An arginine on a helix of the HSR domain of Mus caroli interferon-induced protein 75 stood out in this site, offering a positive charge beside a patch of leucines and phenylalanines. The binder was an antibody Fv. Every structure and binding outcome described here came from computation, with no experiment behind it.

Target: MFTLTKALEKALLQHFIYMKVNIAYAINKSFPFFETLRDNSFITERMYKESLEACQNLVPLSKVVHNILTSLEQTFQPSVLLTLFSQVNLREYPSLVAIFRSFRNVGY

Starting Fv: VH: QVQLVQSGAEVKKPGSSVKVSCKASGGYILLSLTHWVRQAPGQGLEWIGRIDPSRGTTNYNQKFKGRATITADKSTSTAYMELSSLRSEDTAVYYCARSDFLLPGIIDYWGQGTLVTVSS VL: QIQLTQSPSSLSASVGDRVTITCSASSSISNLYWYQQKPGKAPKAWIYYNSFLFSGVPSRFSGSGSGTDYTLTISSLQPEDFATYYCQQSYRGLYTFGGGTKVEIK

Structure prediction before any mutation:
Amino acid sequence: MFTLTKALEKALLQHFIYMKVNIAYAINKSFPFFETLRDNSFITERMYKESLEACQNLVPLSKVVHNILTSLEQTFQPSVLLTLFSQVNLREYPSLVAIFRSFRNVGY
Amino acid sequence: QVQLVQSGAEVKKPGSSVKVSCKASGGYILLSLTHWVRQAPGQGLEWIGRIDPSRGTTNYNQKFKGRATITADKSTSTAYMELSSLRSEDTAVYYCARSDFLLPGIIDYWGQGTLVTVSS
Amino acid sequence: QIQLTQSPSSLSASVGDRVTITCSASSSISNLYWYQQKPGKAPKAWIYYNSFLFSGVPSRFSGSGSGTDYTLTISSLQPEDFATYYCQQSYRGLYTFGGGTKVEIK
Repeated sequence: MFTLTKALEKALLQHFIYMKVNIAYAINKSFPFFETLRDNSFITERMYKESLEACQNLVPLSKVVHNILTSLEQTFQPSVLLTLFSQVNLREYPSLVAIFRSFRNVGY
Repeated sequence: QVQLVQSGAEVKKPGSSVKVSCKASGGYILLSLTHWVRQAPGQGLEWIGRIDPSRGTTNYNQKFKGRATITADKSTSTAYMELSSLRSEDTAVYYCARSDFLLPGIIDYWGQGTLVTVSS
Repeated sequence: QIQLTQSPSSLSASVGDRVTITCSASSSISNLYWYQQKPGKAPKAWIYYNSFLFSGVPSRFSGSGSGTDYTLTISSLQPEDFATYYCQQSYRGLYTFGGGTKVEIK
């Protein structure tokens, strides 16, 4: 019997893939996007340092973020969405609020 | 559409137990936790406890620890709350409700409520 | 368990009034939620993460606060806003509600 939990996880991943570009553009400053992911073990210290270095070397922030999101896609844990849409991130990245609402509609 | 449908009203004597059921039906819903909340007539909301149906783990309001038992049957999408050693102050509407996976701190989807009346 | 104390327990106000409801936590919390409940109905989720409105909640509602002190404000009270409002928290998986604030017509 297919469980609702498995169906939900698949639907969340598909929606995450669909929304990656929108998420990347919503992250308009580096702090605290990378730090919340590192502090919650969704990216390694190496990935964190490489991302900050890329920003310091003038790689566009949206591309650095999109690369991180692509890594999260490949190892997708639905719990990453709790970090991405945490209170601090919704406060510091207001454009995430509409994206968060679209994730809440997944499965309808 | 998402629906939580609870069992019907009950009249109980002091010292007995009640078991209220809550069945999820309709389309997909975002599920993480199933809660039980009660409201005595004219009074406020009181959280009883919750179950994580995927793990079977429970947390209870300390006030109800030892009297309340929350269980779930994933195969029927049904949660249960049993309250023992009933007293007149347990007269209330008992709600089941569910948290959103993405907002587990809030209780967002509510059943219709089940009136439990405890009287001699 | 964290206790939430709402003030006032009830208030009377006129259409157009600014209404403020407070919620105090017994120890510091990060996230506070608000509900609206009308008689005979289940509560509705209203505000999440201290200050974010659920879809369909009118912009005259706002939430603020941090630590132990939180507020819900209605900038210009409307007839449909007469209800009971509850705050709620969920720190460490233990959920508690405030005692509620009933908003009545003056």

Binder residues are marked HC (heavy chain) or LC (light chain), and unmarked residues are the target's. Numbering is sequential along each chain. That arginine, R104, began in salt bridges with HC D100 and HC D108.

## Mutant 1: HC I29Q, HC Y109F, LC Y49T

HC I29 grazed Y108, HC Y109 hydrogen-bonded to it, and LC Y49 lay against S86, Q87 and L90. Predicted binding under these mutations was severely impaired. No reliable pose emerged, and this mutant alone could not show which change was responsible.

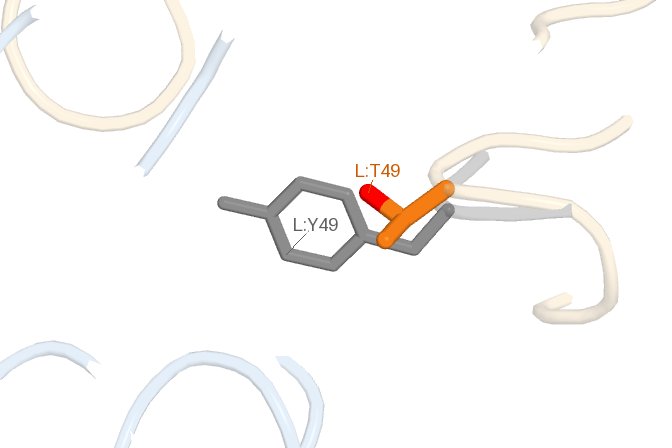
LC Y49T with the old binder overlaid on the new pose, showing the old side chain in gray and the new in orange, with blue reserved for target residues. Throughout, dashed lines are the polar contacts of just the one model drawn; the text goes by what most predictions agree on, which may be fewer bonds.

## Mutant 2: LC Y49T

This time only the tyrosine over S86, Q87 and L90 was replaced. Introducing LC Y49T greatly decreased predicted affinity, and again no pose was trustworthy. Threonine was probably too short to cover the surface under the ring, a loss sufficient to explain the previous result.

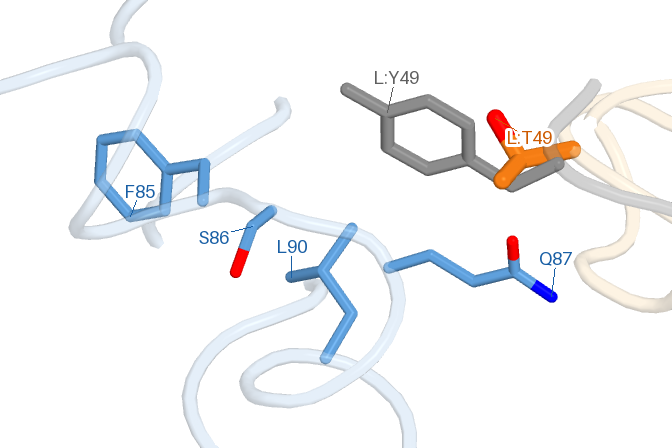
LC Y49T with target F85, S86, Q87 and L90.

## Mutant 3: HC L30Y, HC L102W, HC P104F

HC L30 touched L8, HC P104 touched L82, and HC L102 nestled among L81, F100, F103 and R104. For this mutant, expected binding was far weaker than the starting design's. The complex could not be placed reliably. The aromatics may have overfilled a snug hydrophobic surface, though none was tested alone.

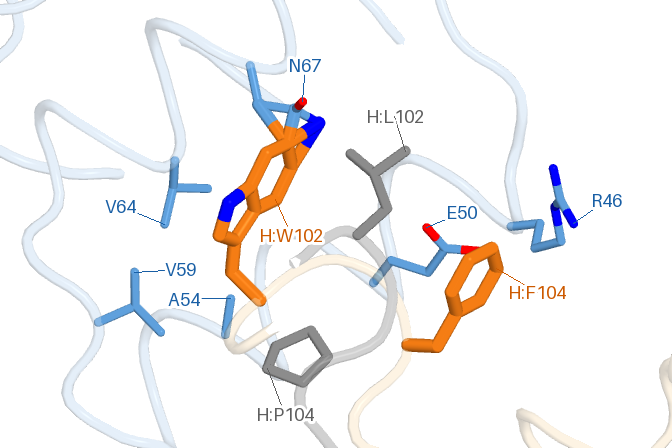
HC L102W and HC P104F, with the old binder overlaid on the new pose and target R46, E50, A54, V59, V64 and N67.

## Mutant 4: HC D100E, LC N31Y, LC L53Y

HC D100 paired with R104, LC N31 brushed Q87, and the LC L53 backbone hydrogen-bonded to R101. When these mutations were introduced, modelled binding declined. HC E100 kept the salt bridge, LC Y53 kept the backbone bond, and LC Y31 rested on Q87. LC Y49 lost S86, but other contacts formed, so the cause was unclear.

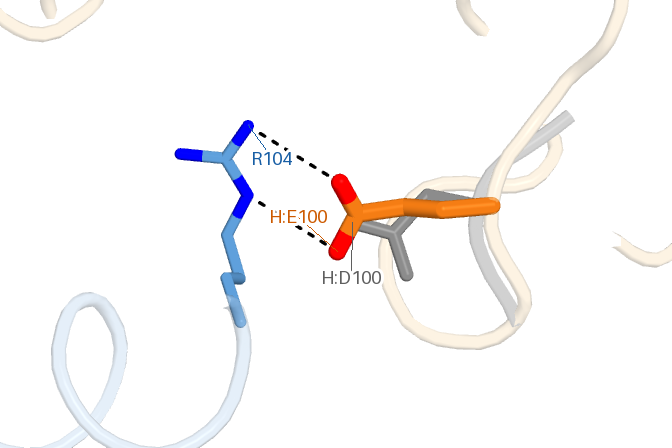
HC D100E with target R104.

## Mutant 5: HC Y28F, LC S30N, LC N31S

HC Y28 in CDR-H1 lay on A7 and G107. In CDR-L1, LC S30 had no lasting contact and LC N31 only skimmed Q87. Predicted binding under these mutations was improved, making this the best design so far.

HC F28 shifted onto L8, while LC S31 and the backbone of LC N30 both hydrogen-bonded to Q87. A small hydroxyl side chain may have suited the glutamine's amide, or a less polar ring the leucine, but the credit could not be divided.

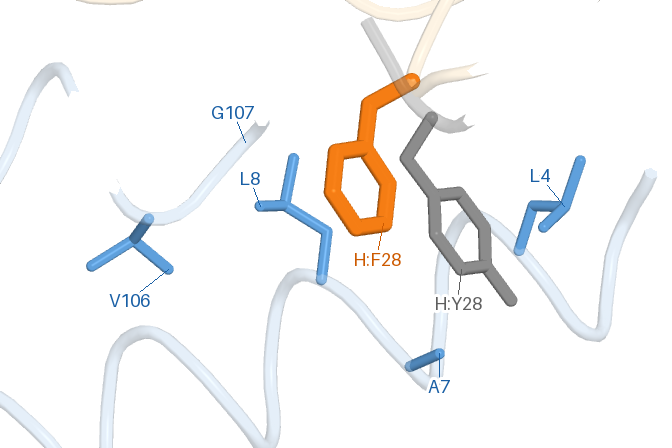
HC Y28F, with the old binder overlaid on the new pose and target L4, A7, L8, V106 and G107.

## Mutant 6: LC N30Q

LC N30 held Q87 through its backbone. Introducing glutamine left computed affinity essentially unchanged, and the mutation was not kept. The bond persisted, as makes sense for one that does not use the side chain.

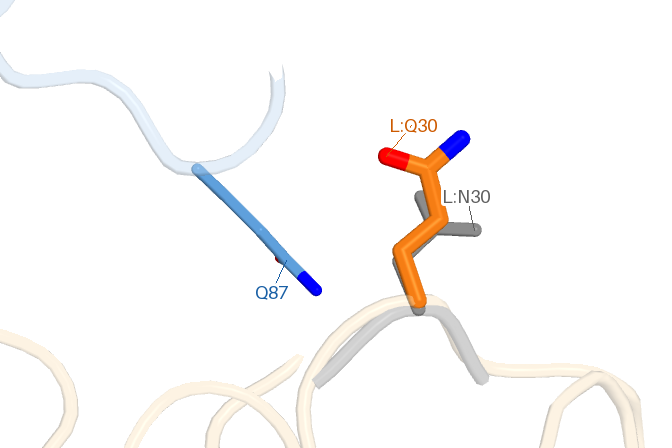
LC N30Q with target Q87.

## Mutant 7: HC L33P

HC L33 in CDR-H1 made no consistent target contact. For the proline mutant, expected binding was stronger than that of the best design so far, and it was carried forward. HC P33 settled against F2. That hydrophobic contact may have helped, as may proline's restriction of the loop backbone.

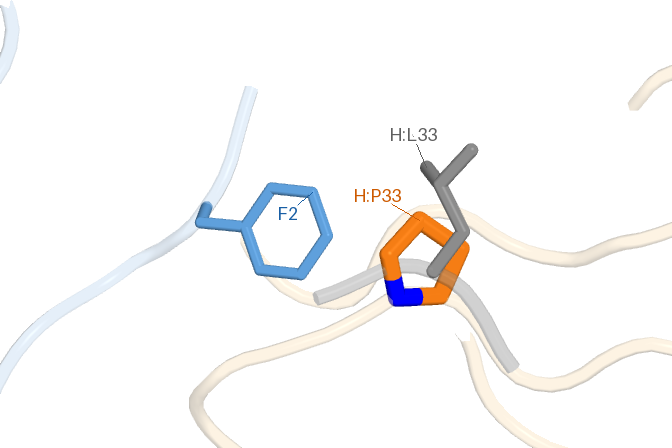
HC L33P with target F2.

## Mutant 8: HC T34A, HC S54E, HC I106L

HC S54 in CDR-H2 grazed T3, while HC T34 and HC I106 had no regular target partner. With these mutations, predicted binding held steady, and they were set aside. HC E54 leaned on T3, HC L106 brushed R104 and HC F101 reached M1, perhaps offsetting the lost bridge from HC D108 to R104.

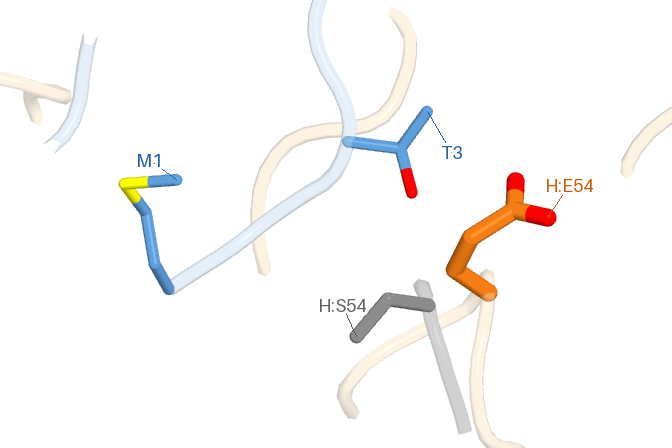
HC S54E with target M1 and T3.

## Mutant 9: HC S54I, HC P104W, HC Y109W

HC S54 skimmed T3, and in CDR-H3, HC P104 now sat on F2 and HC Y109 on Y108. Modelled binding under these mutations was badly impaired. Of the new residues, only HC W109 stayed in contact, still with Y108. Although CDR-H1 gained contacts, HC L103 lost F100 and R104, suggesting that added bulk had displaced CDR-H3.

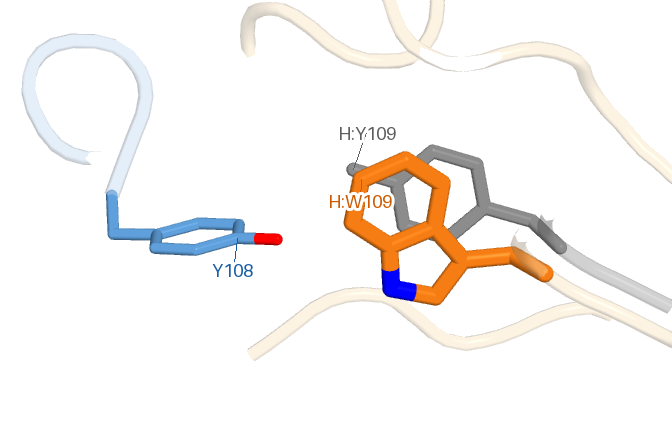
HC Y109W with target Y108.

## Mutant 10: HC F101V

HC F101 in CDR-H3 spanned F2, L4 and P78. Introducing valine left predicted affinity about the same, and phenylalanine stayed. HC V101 reached only F2. Nearby, HC P104 gained L82, while HC L103 lost R104 and HC Y109 lost Y108. The full ring was apparently dispensable.

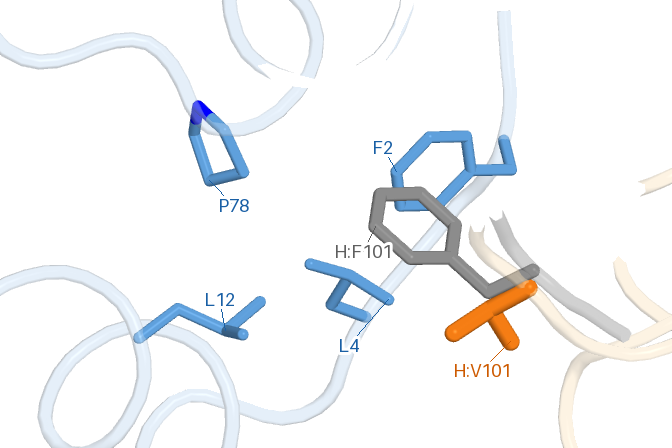
HC F101V with target F2, L4, L12 and P78.

## Mutant 11: HC D52V

HC D52 in CDR-H2 made only glancing contact with M1. For this mutant, expected binding was weaker than that of the best design so far. HC V52 had no stable target contact, Y108 traded HC Y109 for HC V2, and HC P104 gained L82. These shifts explained little, though the aspartate may have supported its loop's shape.

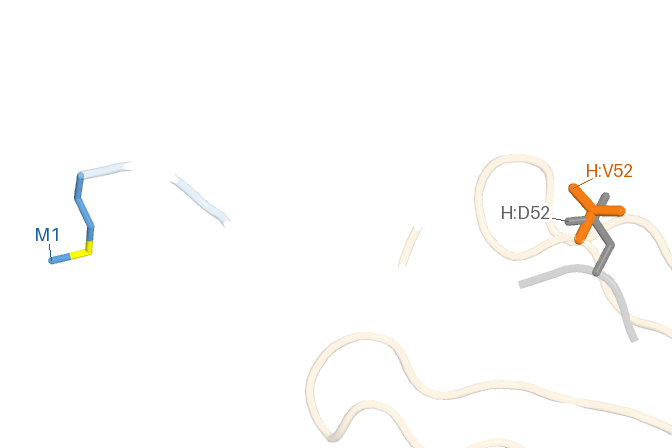
HC D52V with target M1.

## Mutant 12: HC F28Y, HC L31T, HC F101L

HC F28 now lay on Y108, HC L31 on T3, and HC F101 on F2, L4 and P78. When these mutations went in, computed binding held steady, and none was retained. HC Y28 covered A7, L8 and G107, bonding backbone to backbone with the last. HC T31 hydrogen-bonded to the T3 backbone, and HC L101 kept only F2. Gains and losses may have cancelled.

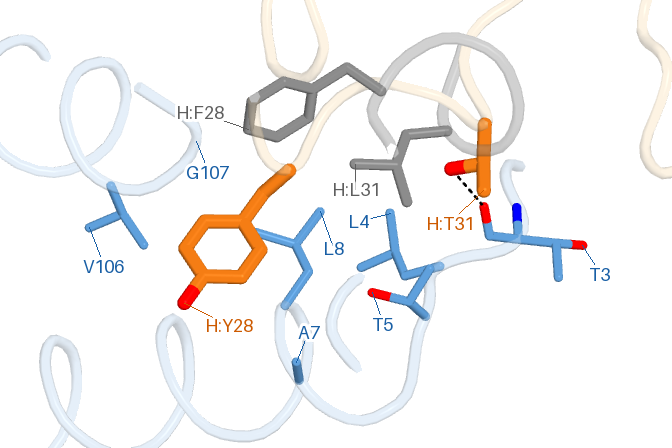
HC F28Y and HC L31T, with the old binder overlaid on the new pose and target residues including T3, A7, L8 and G107.

## Mutant 13: HC L103Y, HC Y109F, LC Y48M

HC L103 touched F100 and R104, framework residue LC Y48 also met F100, and HC Y109 rested on Y108. Predicted binding under these mutations was greatly impaired, leaving no credible pose. Disturbed packing around F100 was a plausible cause, although HC Y109F could not be cleared.

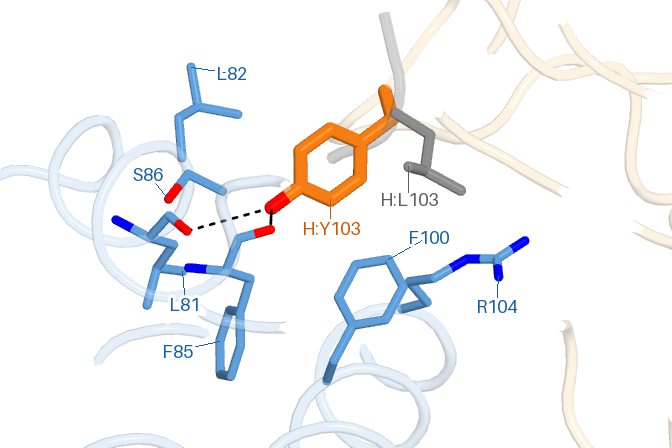
HC L103Y with target L81, L82, F85, S86, F100 and R104.

## Mutant 14: HC S54E, HC D108A, LC F54E

HC S54 brushed T3, HC D108 formed a salt bridge with R104, and LC F54 in CDR-L2 lay against the same arginine. Introducing these mutations slightly increased predicted affinity, and all were carried forward.

LC E54 now bridged to R104, while HC E54 and HC A108 had no persistent contact. HC V2 gained Y108 and HC L103 lost R104. The arginine had swapped one acidic partner for another, which might explain why the gain was small, but no mutation was isolated.

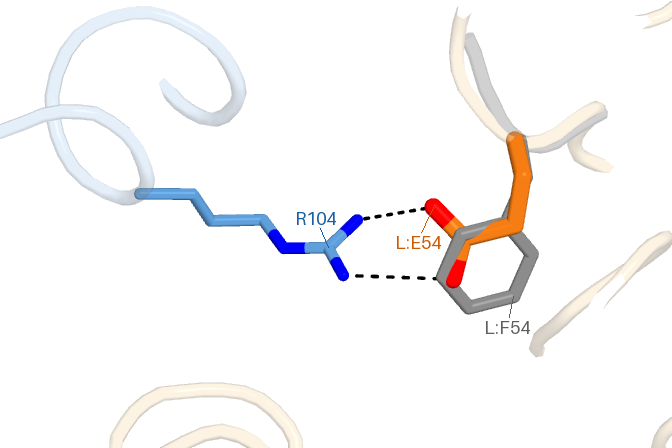
LC F54E with target R104.

## Mutant 15: HC F28S, HC P33A, LC N30S

HC F28 covered A7, L8 and G107, HC P33 no longer had a steady partner, and the LC N30 backbone held Q87. Expected binding for this mutant was on par with the best design so far, which stayed in place.

HC S28 just reached T5, HC A33 made no lasting contact, and LC S30 kept the backbone bond. New hydrogen bonds from HC E54 to the M1 and F2 backbones may have compensated for losing the ring and the LC L53 bond to R101.

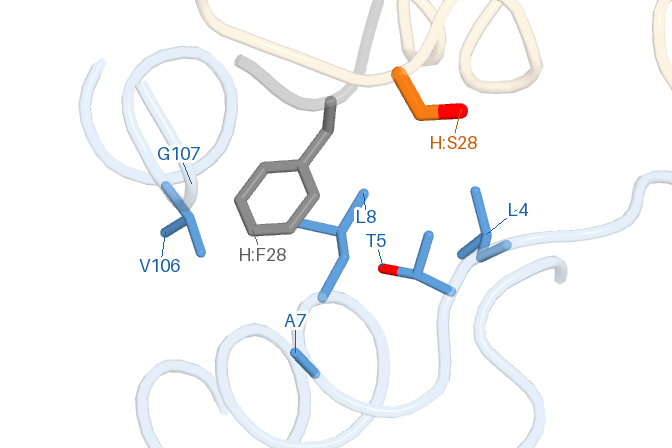
HC F28S with target L4, T5, A7, L8, V106 and G107.

## The resulting design

Mutant 14 was the overall best, with far stronger predicted binding than the start. It carried HC Y28F, HC L33P, HC S54E, HC D108A, LC S30N, LC N31S and LC F54E.

Final Fv: VH: QVQLVQSGAEVKKPGSSVKVSCKASGGFILLSPTHWVRQAPGQGLEWIGRIDPERGTTNYNQKFKGRATITADKSTSTAYMELSSLRSEDTAVYYCARSDFLLPGIIAYWGQGTLVTVSS VL: QIQLTQSPSSLSASVGDRVTITCSASSSINSLYWYQQKPGKAPKAWIYYNSFLESGVPSRFSGSGSGTDYTLTISSLQPEDFATYYCQQSYRGLYTFGGGTKVEIK

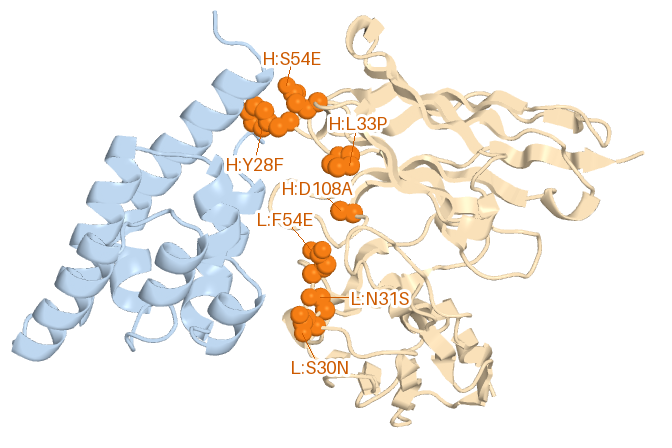
The whole final complex, with the target pale blue, the binder pale orange and side chains that differ from the start as orange spheres.

The predictions favored a hydrophobic center with acids beside it. HC L102 and HC L103 met the F100 patch along with LC Y48, while HC D100 and LC E54 paired with R104. Aromatic LC Y49 and LC F52 covered L90, LC S31 and the LC N30 backbone hydrogen-bonded to Q87, and the LC L53 backbone held R101. Proline was preferred to leucine at HC 33, though alanine was tolerated alongside other changes. HC 28, HC 101 and LC 30 accepted several side chains.

The clearest things to avoid were threonine at LC 49 and valine at HC 52, each of which weakened predicted binding by itself. Every mutant placing an aromatic at HC 102, HC 103 or HC 104 also fared far worse. Those changes always came with others, but the predictions favored keeping that stretch compact, with its leucines and proline.